Side-chain swaps in a minibinder against a fungal oxidoreductase domain

The target is an NADP-dependent oxidoreductase domain-containing protein from Agaricomycetes, and the sequence used here may be a single domain of it. The site comprises a short strand, the loops on either side of it, and neighbouring helices and strands.

Target sequence: MIQVTVGAMARLVKEGKVKYIGLSEVSAATIRRANLVHPIAAVQVEYSPFNLEIEDAQIDVLKVCRELGITIVAYSPLGRGLLTGSVKSAADFPEGDFRRMFPKYSESNFPNILKLVDGLKEIAAKRNATPGQVALAWLLAQGNDIIPIPGTKKVKYLEENIGAVNVNLTNEDLSLIRDLRRKIQCDKGS

Starting minibinder, 66 residues: MFQPLVIFKNLTKEQFEELAKFVLSFYEKINEKAKENGKELPEMKIGFRKDDDGKYTLAFRIDDDN

Predicted structure:
Amino acid sequence: MIQVTVGAMARLVKEGKVKYIGLSEVSAATIRRANLVHPIAAVQVEYSPFNLEIEDAQIDVLKVCRELGITIVAYSPLGRGLLTGSVKSAADFPEGDFRRMFPKYSESNFPNILKLVDGLKEIAAKRNATPGQVALAWLLAQGNDIIPIPGTKKVKYLEENIGAVNVNLTNEDLSLIRDLRRKIQCDKGS
Amino acid sequence: MFQPLVIFKNLTKEQFEELAKFVLSFYEKINEKAKENGKELPEMKIGFRKDDDGKYTLAFRIDDDN
Repeated sequence: MIQVTVGAMARLVKEGKVKYIGLSEVSAATIRRANLVHPIAAVQVEYSPFNLEIEDAQIDVLKVCRELGITIVAYSPLGRGLLTGSVKSAADFPEGDFRRMFPKYSESNFPNILKLVDGLKEIAAKRNATPGQVALAWLLAQGNDIIPIPGTKKVKYLEENIGAVNVNLTNEDLSLIRDLRRKIQCDKGS
Repeated sequence: MFQPLVIFKNLTKEQFEELAKFVLSFYEKINEKAKENGKELPEMKIGFRKDDDGKYTLAFRIDDDN
């Protein structure tokens, strides 16, 4: 299936209608199969200080993209609003929200989620930045092949987000964020 | 499944800032017209980084699933 779809897109490249091919929300195995058909320039996946799934060895997406020279486009880099501190408990999620179904968003994890948010705020104060800028700067620090792609509707929020390129996080800052994230459980038995 | 993504590389800082603001301003105008017809477009996704050579990369997502 992916080979047929990527083959059709490769014909568009050959015809000069498209320059680069990217994938969204695909497994490591799918990335490898697609890249054999035509070079893949980018993969769009969820990635943030809270959403670390692509780093998981069993998922293997970050490793495969780096092996193949594929840029990671990190969507929801602010954790779908979680990292701003606007969500205080699982009850704040809308009725029927998919996040209610995943252990990492469980009520039992929220004290540690809020500690992660507080850590981002503390770093932001030290670096004369916003917590959102710290989250984005953390992603930028993960490698020169990571492009965070936050959403915005207003120029002032665009200017704030772009300002993250000027935020310099120390190794201690980066380690603190990971230490705080590590306390958030990914399944109920852990 | 396949989401269109536009990437501009090797931008000077000035080119990067001008392009990012232009893209968002264009989106704002289109979204205002969509709201007049009872529709609201998804947020524009605008990605960025400062590369190791001091040049800038701008990415944006053109989303057709609004």

At the start, the binder's second strand runs along target Pro148 to Thr152, and its helix lies against target Val155, Leu158 and Ile162. Every structure and binding outcome described here comes from computation, with no experimental measurement behind it. Each trial applies one or more swaps to the incumbent, the best design so far, and is compared with it.

Trial 1 makes the swap Arg49Gln in the binder's second strand, and predicted affinity rises. Arginine hydrogen-bonds to the backbone of target Gly143, Asn144 and Ile146. Glutamine bonds to the backbone of Leu140, Gly143 and Ile146 while still resting against Leu140 and Asn144, so the shorter, neutral amide plausibly fits this turn better. This design becomes the incumbent.

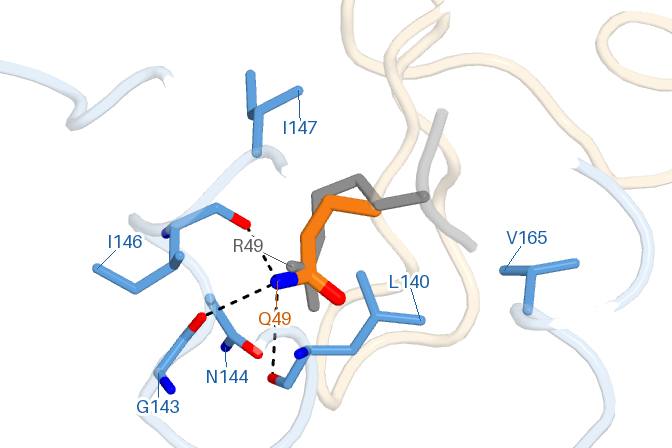
Arg49Gln, with the old side chain in gray, the new one in orange, and target residues including Leu140, Gly143, Asn144 and Ile146 in blue. Here and below, any dashes link polar atoms that lie close in one sampled model; the text follows the consensus of the predictions, so the two can differ.

Trial 2, Lys9Arg in the first strand, leaves the ranking about level. Lysine only grazes target Thr71, whereas arginine hydrogen-bonds to it. Binder Phe48 meanwhile loses its packing with target Pro148. The added bond brings no evident net gain, and the swap is dropped.

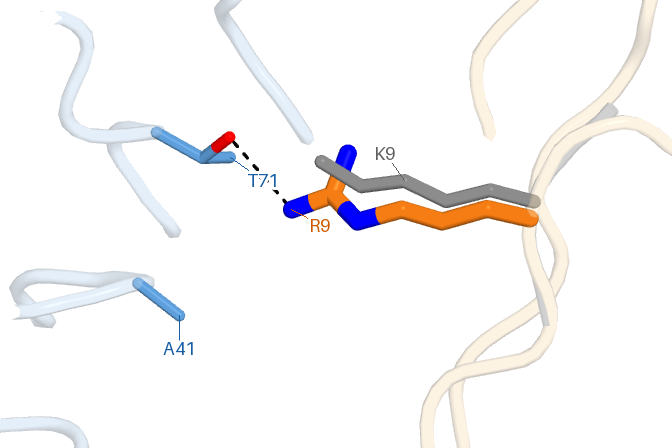
Lys9Arg beside target Ala41 and Thr71.

Trial 3 combines Ile7Glu in the first strand with Glu43Arg and Gln49Ala in the second, and ranks far lower. The binder cannot be placed reliably, so its new contacts are unknown. Alanine cannot make glutamine's side-chain hydrogen bonds, which is one possible cause, but the charge changes may also contribute. The incumbent stands.

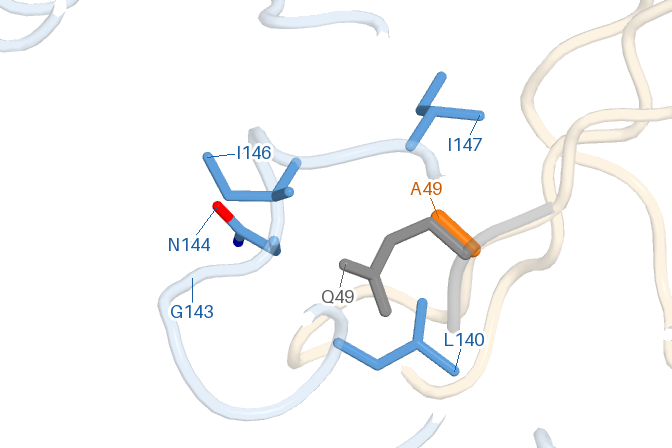
Gln49Ala with target Leu140, Gly143, Asn144 and Ile146.

Trial 4 pairs Lys45Phe with Ile46Leu in the second strand, and the design ranks higher. Phenylalanine covers target Tyr75, Ile149 and Gly151, as lysine did, and an aromatic ring probably suits this largely nonpolar patch better than a charged chain. Leucine preserves the backbone bond to target Pro150 and the packing against Leu158 and Ile162. Neither swap is tested alone, and both are carried forward.

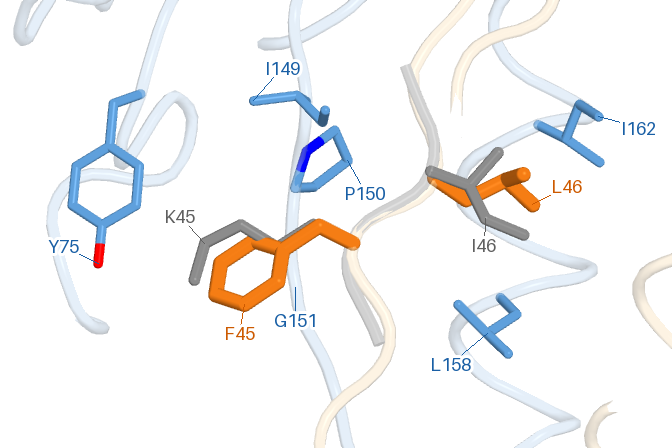
Lys45Phe and Ile46Leu among target Tyr75, Ile149, Pro150, Leu158 and Ile162.

In trial 5, Gln49Ile, predicted affinity falls sharply. Isoleucine lies against target Leu140, Asn144 and Ile147, but has no polar group to replace glutamine's bonds to the target backbone. Because this swap is made alone, it is good evidence that hydrophobic contact cannot substitute for hydrogen bonding here. Binder Gln49 stays.

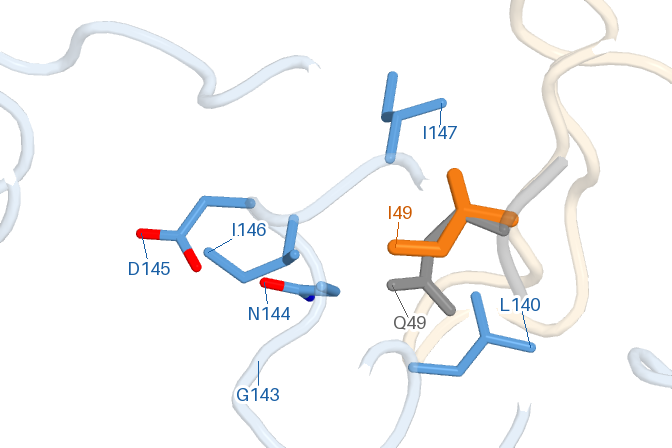
Gln49Ile with target Leu140 and the stretch from Gly143 to Ile147.

Trial 6 introduces Ala20Lys and Tyr27Trp in the helix along with Phe45Ala, and ranks lower. The lysine reaches target Ile162. Tryptophan keeps tyrosine's packing against target Lys153, Val155 and Leu158 but loses its hydrogen bond to the Lys153 backbone, while alanine gives up target Tyr75 and Gly151. Either loss could explain the decline, and the swaps are discarded.

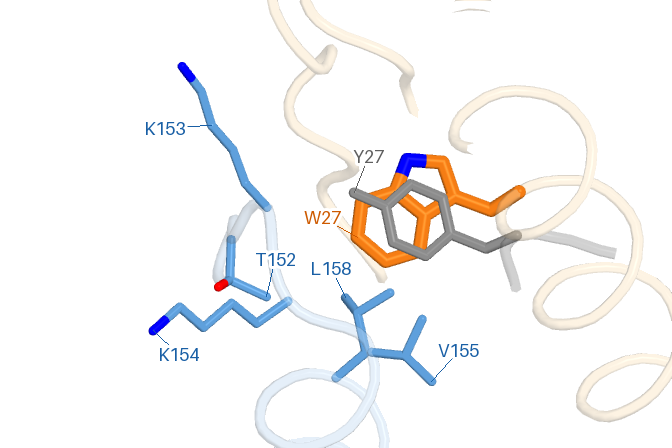
Tyr27Trp beside target Lys153, Val155 and Leu158.

With Phe2Arg near the N terminus, Leu24Ile in the helix and Glu43Thr in the second strand, trial 7 raises predicted affinity. Position 2 has no lasting target contact before or after. Isoleucine adds target Glu159 to the existing Leu158 contact, and threonine covers target Gly151 to Lys153 as glutamate did. Target Lys153 also gains a hydrogen bond from the backbone of binder Leu41 and a salt bridge with binder Asp65. Closer engagement of that loop may underlie the gain, though no single swap can be credited. All three enter the incumbent.

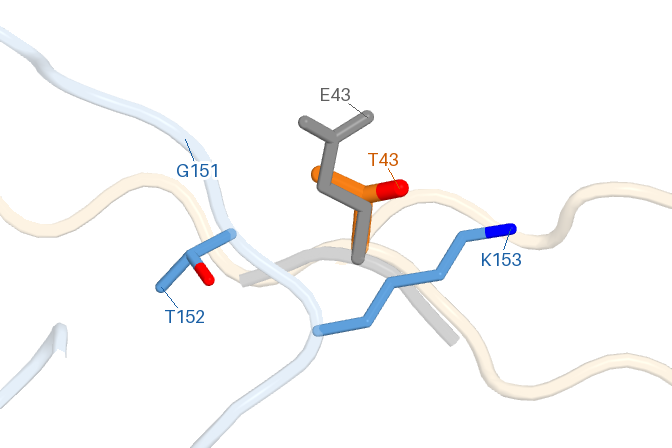
Glu43Thr against target Gly151, Thr152 and Lys153.

Trial 8 tests Lys33Glu in the helix, Pro42Ala in the following loop and Arg61Gln in the third strand, with little change in rank. Position 33 stays off the target and position 42 remains marginal. Glutamine loses arginine's hydrogen bond to target Gln44, perhaps offset by new contacts from binder Lys9 to target Thr71 and binder Thr57 to target Ile147. The incumbent is retained.

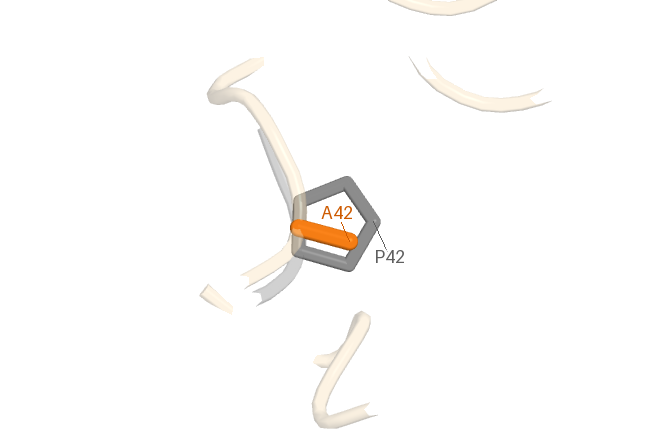
Pro42Ala, with no target residue near enough to be drawn.

Trial 9 isolates Pro42Ala, and predicted affinity is essentially unchanged. Either residue only brushes target Thr152 and Lys153. The backbone bond from binder Leu41 to target Lys153 disappears, suggesting that neither this bond nor proline's rigidity is essential. The swap is not adopted.

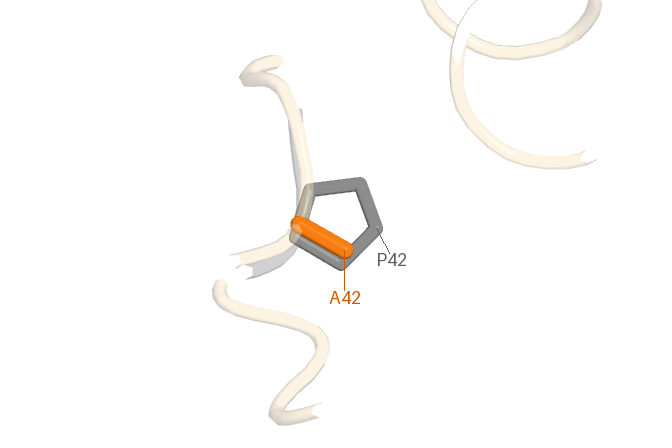
Pro42Ala in close-up, with no target residue within drawing range.

Trial 10 places Thr43Trp, Phe45His and Gly47Leu along the second strand and ranks much lower. Tryptophan touches the same residues as threonine, histidine loses target Tyr75, and leucine makes contact with target Val73, Ile147 and Ile149. The salt bridge from binder Asp65 also goes. Extra bulk may disturb the seating of the strand, or the more polar histidine may suit its patch poorly. None of the swaps is kept.

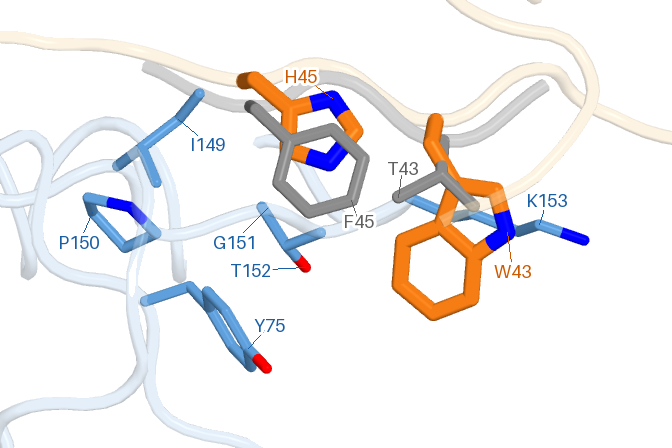
Thr43Trp and Phe45His with target Tyr75 and Ile149 to Lys153.

Trial 11 makes Met44Asp in the second strand, Asp52Leu in the next loop and Tyr56Val in the third strand. Predicted affinity falls steeply, and the binder shifts on the target. Aspartate loses methionine's backbone bond to target Thr152 and its packing against Leu158, plausibly because a charge is poorly tolerated beside that leucine. Valine retains little contact with target Val165, position 52 loses a marginal contact, and binder Tyr27 lets go of target Lys153 and Leu158. The incumbent is unchanged.

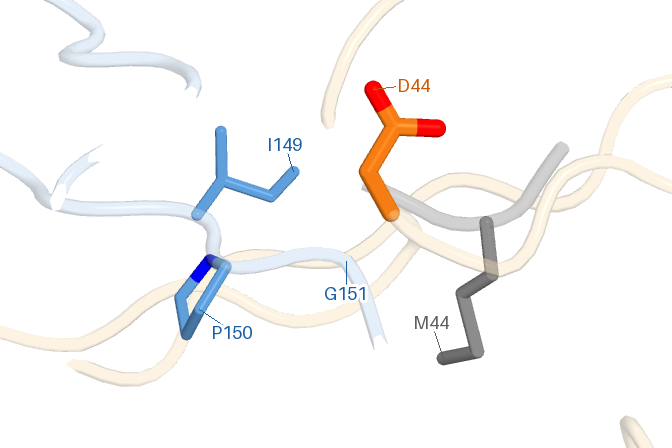
Met44Asp near target Ile149, Pro150 and Gly151, with the old binder overlaid on the new pose.

Trial 12, comprising Leu5Ile in the N-terminal loop, Phe48Ile in the second strand and Ala59Ser in the third, ranks far below the incumbent and is set aside. Phenylalanine sits among target Leu136, Leu140, Pro150, Asn161, Ile162 and Ala164. Its replacement reaches only Leu140, Ile162 and Val165, although its backbone bonds to target Pro148. An underfilled pocket is a likely cause, but position 5 also loses target Val73, and binder Gln49 loses its bond to target Leu140. Position 59 remains peripheral.

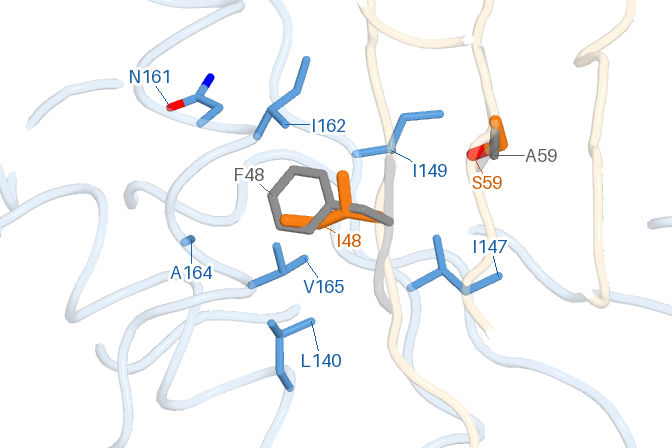
Phe48Ile and Ala59Ser with target Leu140, Ile147, Ile149, Ile162 and Val165.

In trial 13, Tyr27His and Met44Leu together lower predicted affinity. Leucine reproduces methionine's contacts with target Thr152 and Leu158. The smaller histidine, however, scarcely reaches the target, giving up tyrosine's bond to the Lys153 backbone and its surrounding packing, and the salt bridge from binder Asp65 is lost. The contacts point toward position 27 without isolating it. Both swaps are dropped.

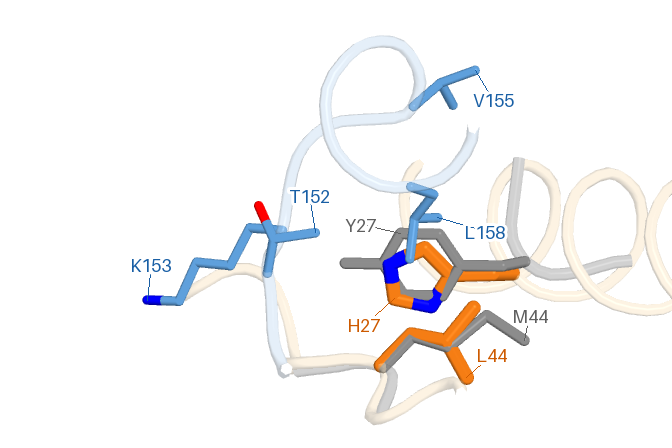
Tyr27His and Met44Leu beside target Thr152, Lys153, Val155 and Leu158.

Trial 14 joins Leu58Tyr in the third strand to Asp65Pro in the C-terminal tail, and ranks lower. Leucine only skims target Ile162, and tyrosine makes no stable contact. Proline removes the carboxylate that pairs with target Lys153. That lost attraction may matter, although an effect of tyrosine on the binder's own fold cannot be excluded. The incumbent remains.

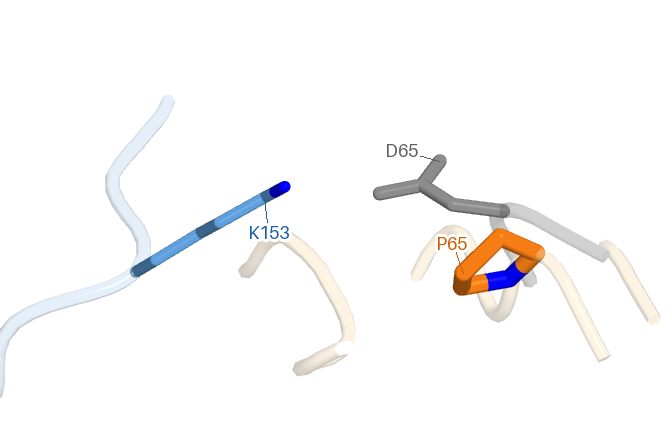
Asp65Pro with target Lys153.

Trial 15 couples Glu28Asp in the helix with Pro42Ala, and predicted affinity holds about steady. The shorter acid still touches target Val155, so its length appears to matter little. As in the earlier Pro42Ala trials, binder Leu41 loses its backbone bond to target Lys153 at no clear cost. Neither swap is carried forward.

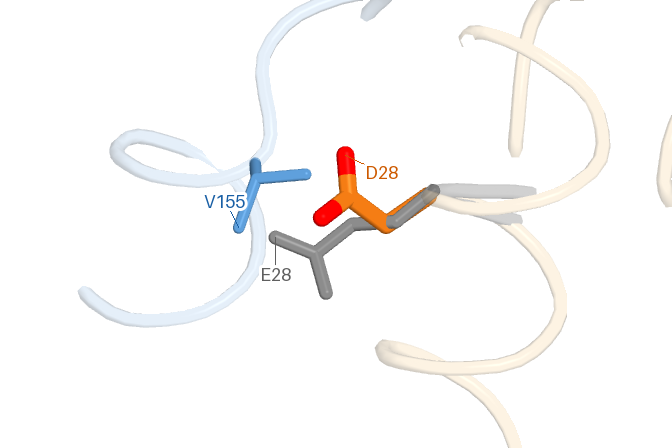
Glu28Asp next to target Val155.

Trial 16 applies Leu5Phe, Met44Phe and Phe45Tyr, and the design ranks lower. The new phenylalanines preserve their predecessors' contacts, and the one at position 5 adds target Gln44. Tyrosine loses contact with target Tyr75, and binder Asp65 loses its salt bridge. The hydroxyl may fit the nonpolar patch poorly, or the larger rings may crowd their neighbours. The swaps are rejected.

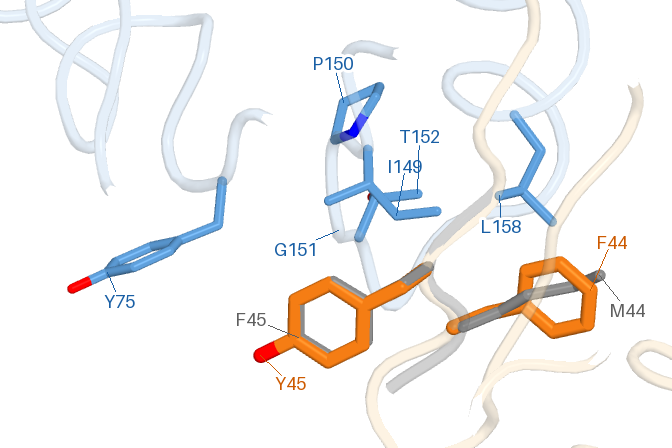
Met44Phe and Phe45Tyr with target Tyr75, Ile149, Thr152 and Leu158.

In trial 17, the second-strand swaps Met44Gln, Gln49Val and Asp51Ser produce a large fall in predicted affinity. Position 44 keeps its backbone bond but leaves target Leu158, while serine still touches target Asn144. Valine, like isoleucine in trial 5, lies against the target turn without hydrogen-bonding to it, which probably contributes. Binder Tyr27 also detaches from target Lys153. The incumbent holds.

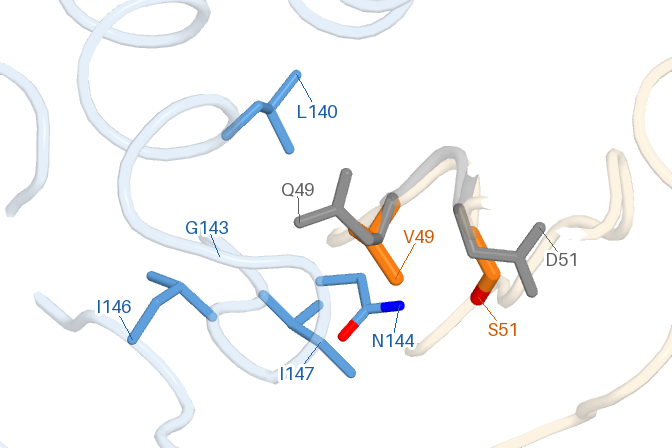
Gln49Val and Asp51Ser near target Leu140, Gly143, Asn144 and Ile147.

Trial 18 makes Phe16Leu in the helix together with Met44Leu and Phe45Met, and ranks lower. Both leucines retain the earlier contacts, with target Ile162 and Val165 at position 16 and target Thr152 and Leu158 at position 44. Methionine misses target Tyr75, and binder Tyr27 loses its hydrogen bond. Hydrophobic character alone therefore seems insufficient without the matching shape, and these swaps are not retained.

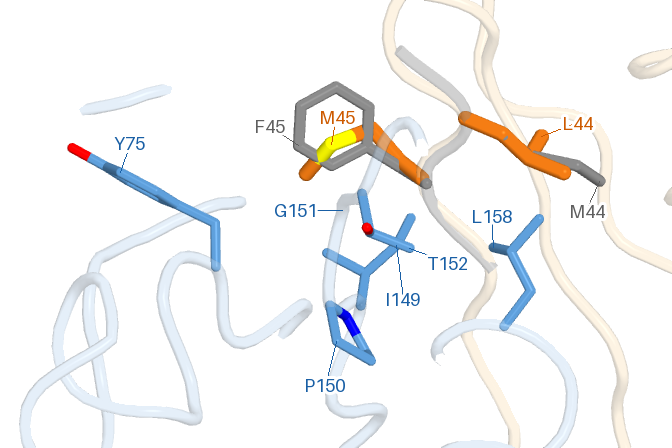
Met44Leu and Phe45Met among target Tyr75, Ile149, Gly151 and Leu158.

The best design overall is the one from trial 7. It carries Phe2Arg, Leu24Ile, Glu43Thr, Lys45Phe, Ile46Leu and Arg49Gln, ranks far higher than the start, and has a confidently predicted interface.

Final sequence: MRQPLVIFKNLTKEQFEELAKFVISFYEKINEKAKENGKELPTMFLGFQKDDDGKYTLAFRIDDDN

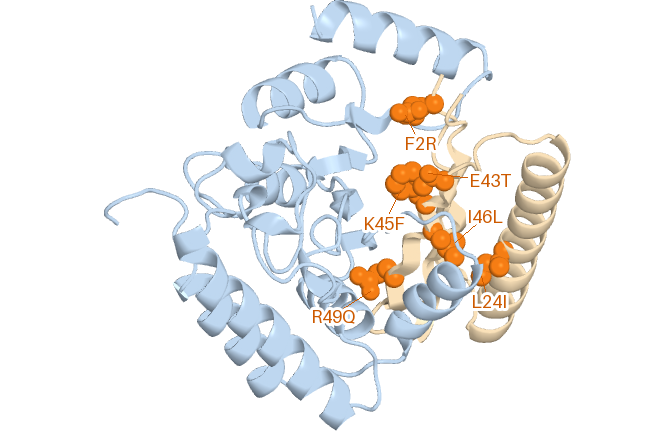
The whole final complex, with the target in pale blue, the binder in pale orange, and side chains that differ from the start as orange spheres.

The predictions favor a binder whose second strand pairs with the backbone of target Pro150 and Thr152 and presents well-fitted nonpolar side chains. Binder Met44 and Leu46 meet target Leu158, binder Phe45 covers target Tyr75 and Ile149, and binder Phe48 fills the pocket between target Leu136, Leu140 and Ile162. The clearest preference is at binder position 49, for a side chain that can hydrogen-bond to the target backbone, with glutamine ahead of arginine. On the weaker evidence of combined swaps, the predictions also favor binder Tyr27 and an acidic residue at position 65, both engaging target Lys153. Binder positions 9, 28 and 42 tolerate the changes tried.

The predictions argue against a branched hydrophobic residue at position 49. Less certainly, they also disfavor polar or charged residues at 44, replacement of the phenylalanines at 45 and 48, and added bulk at 43 and 47.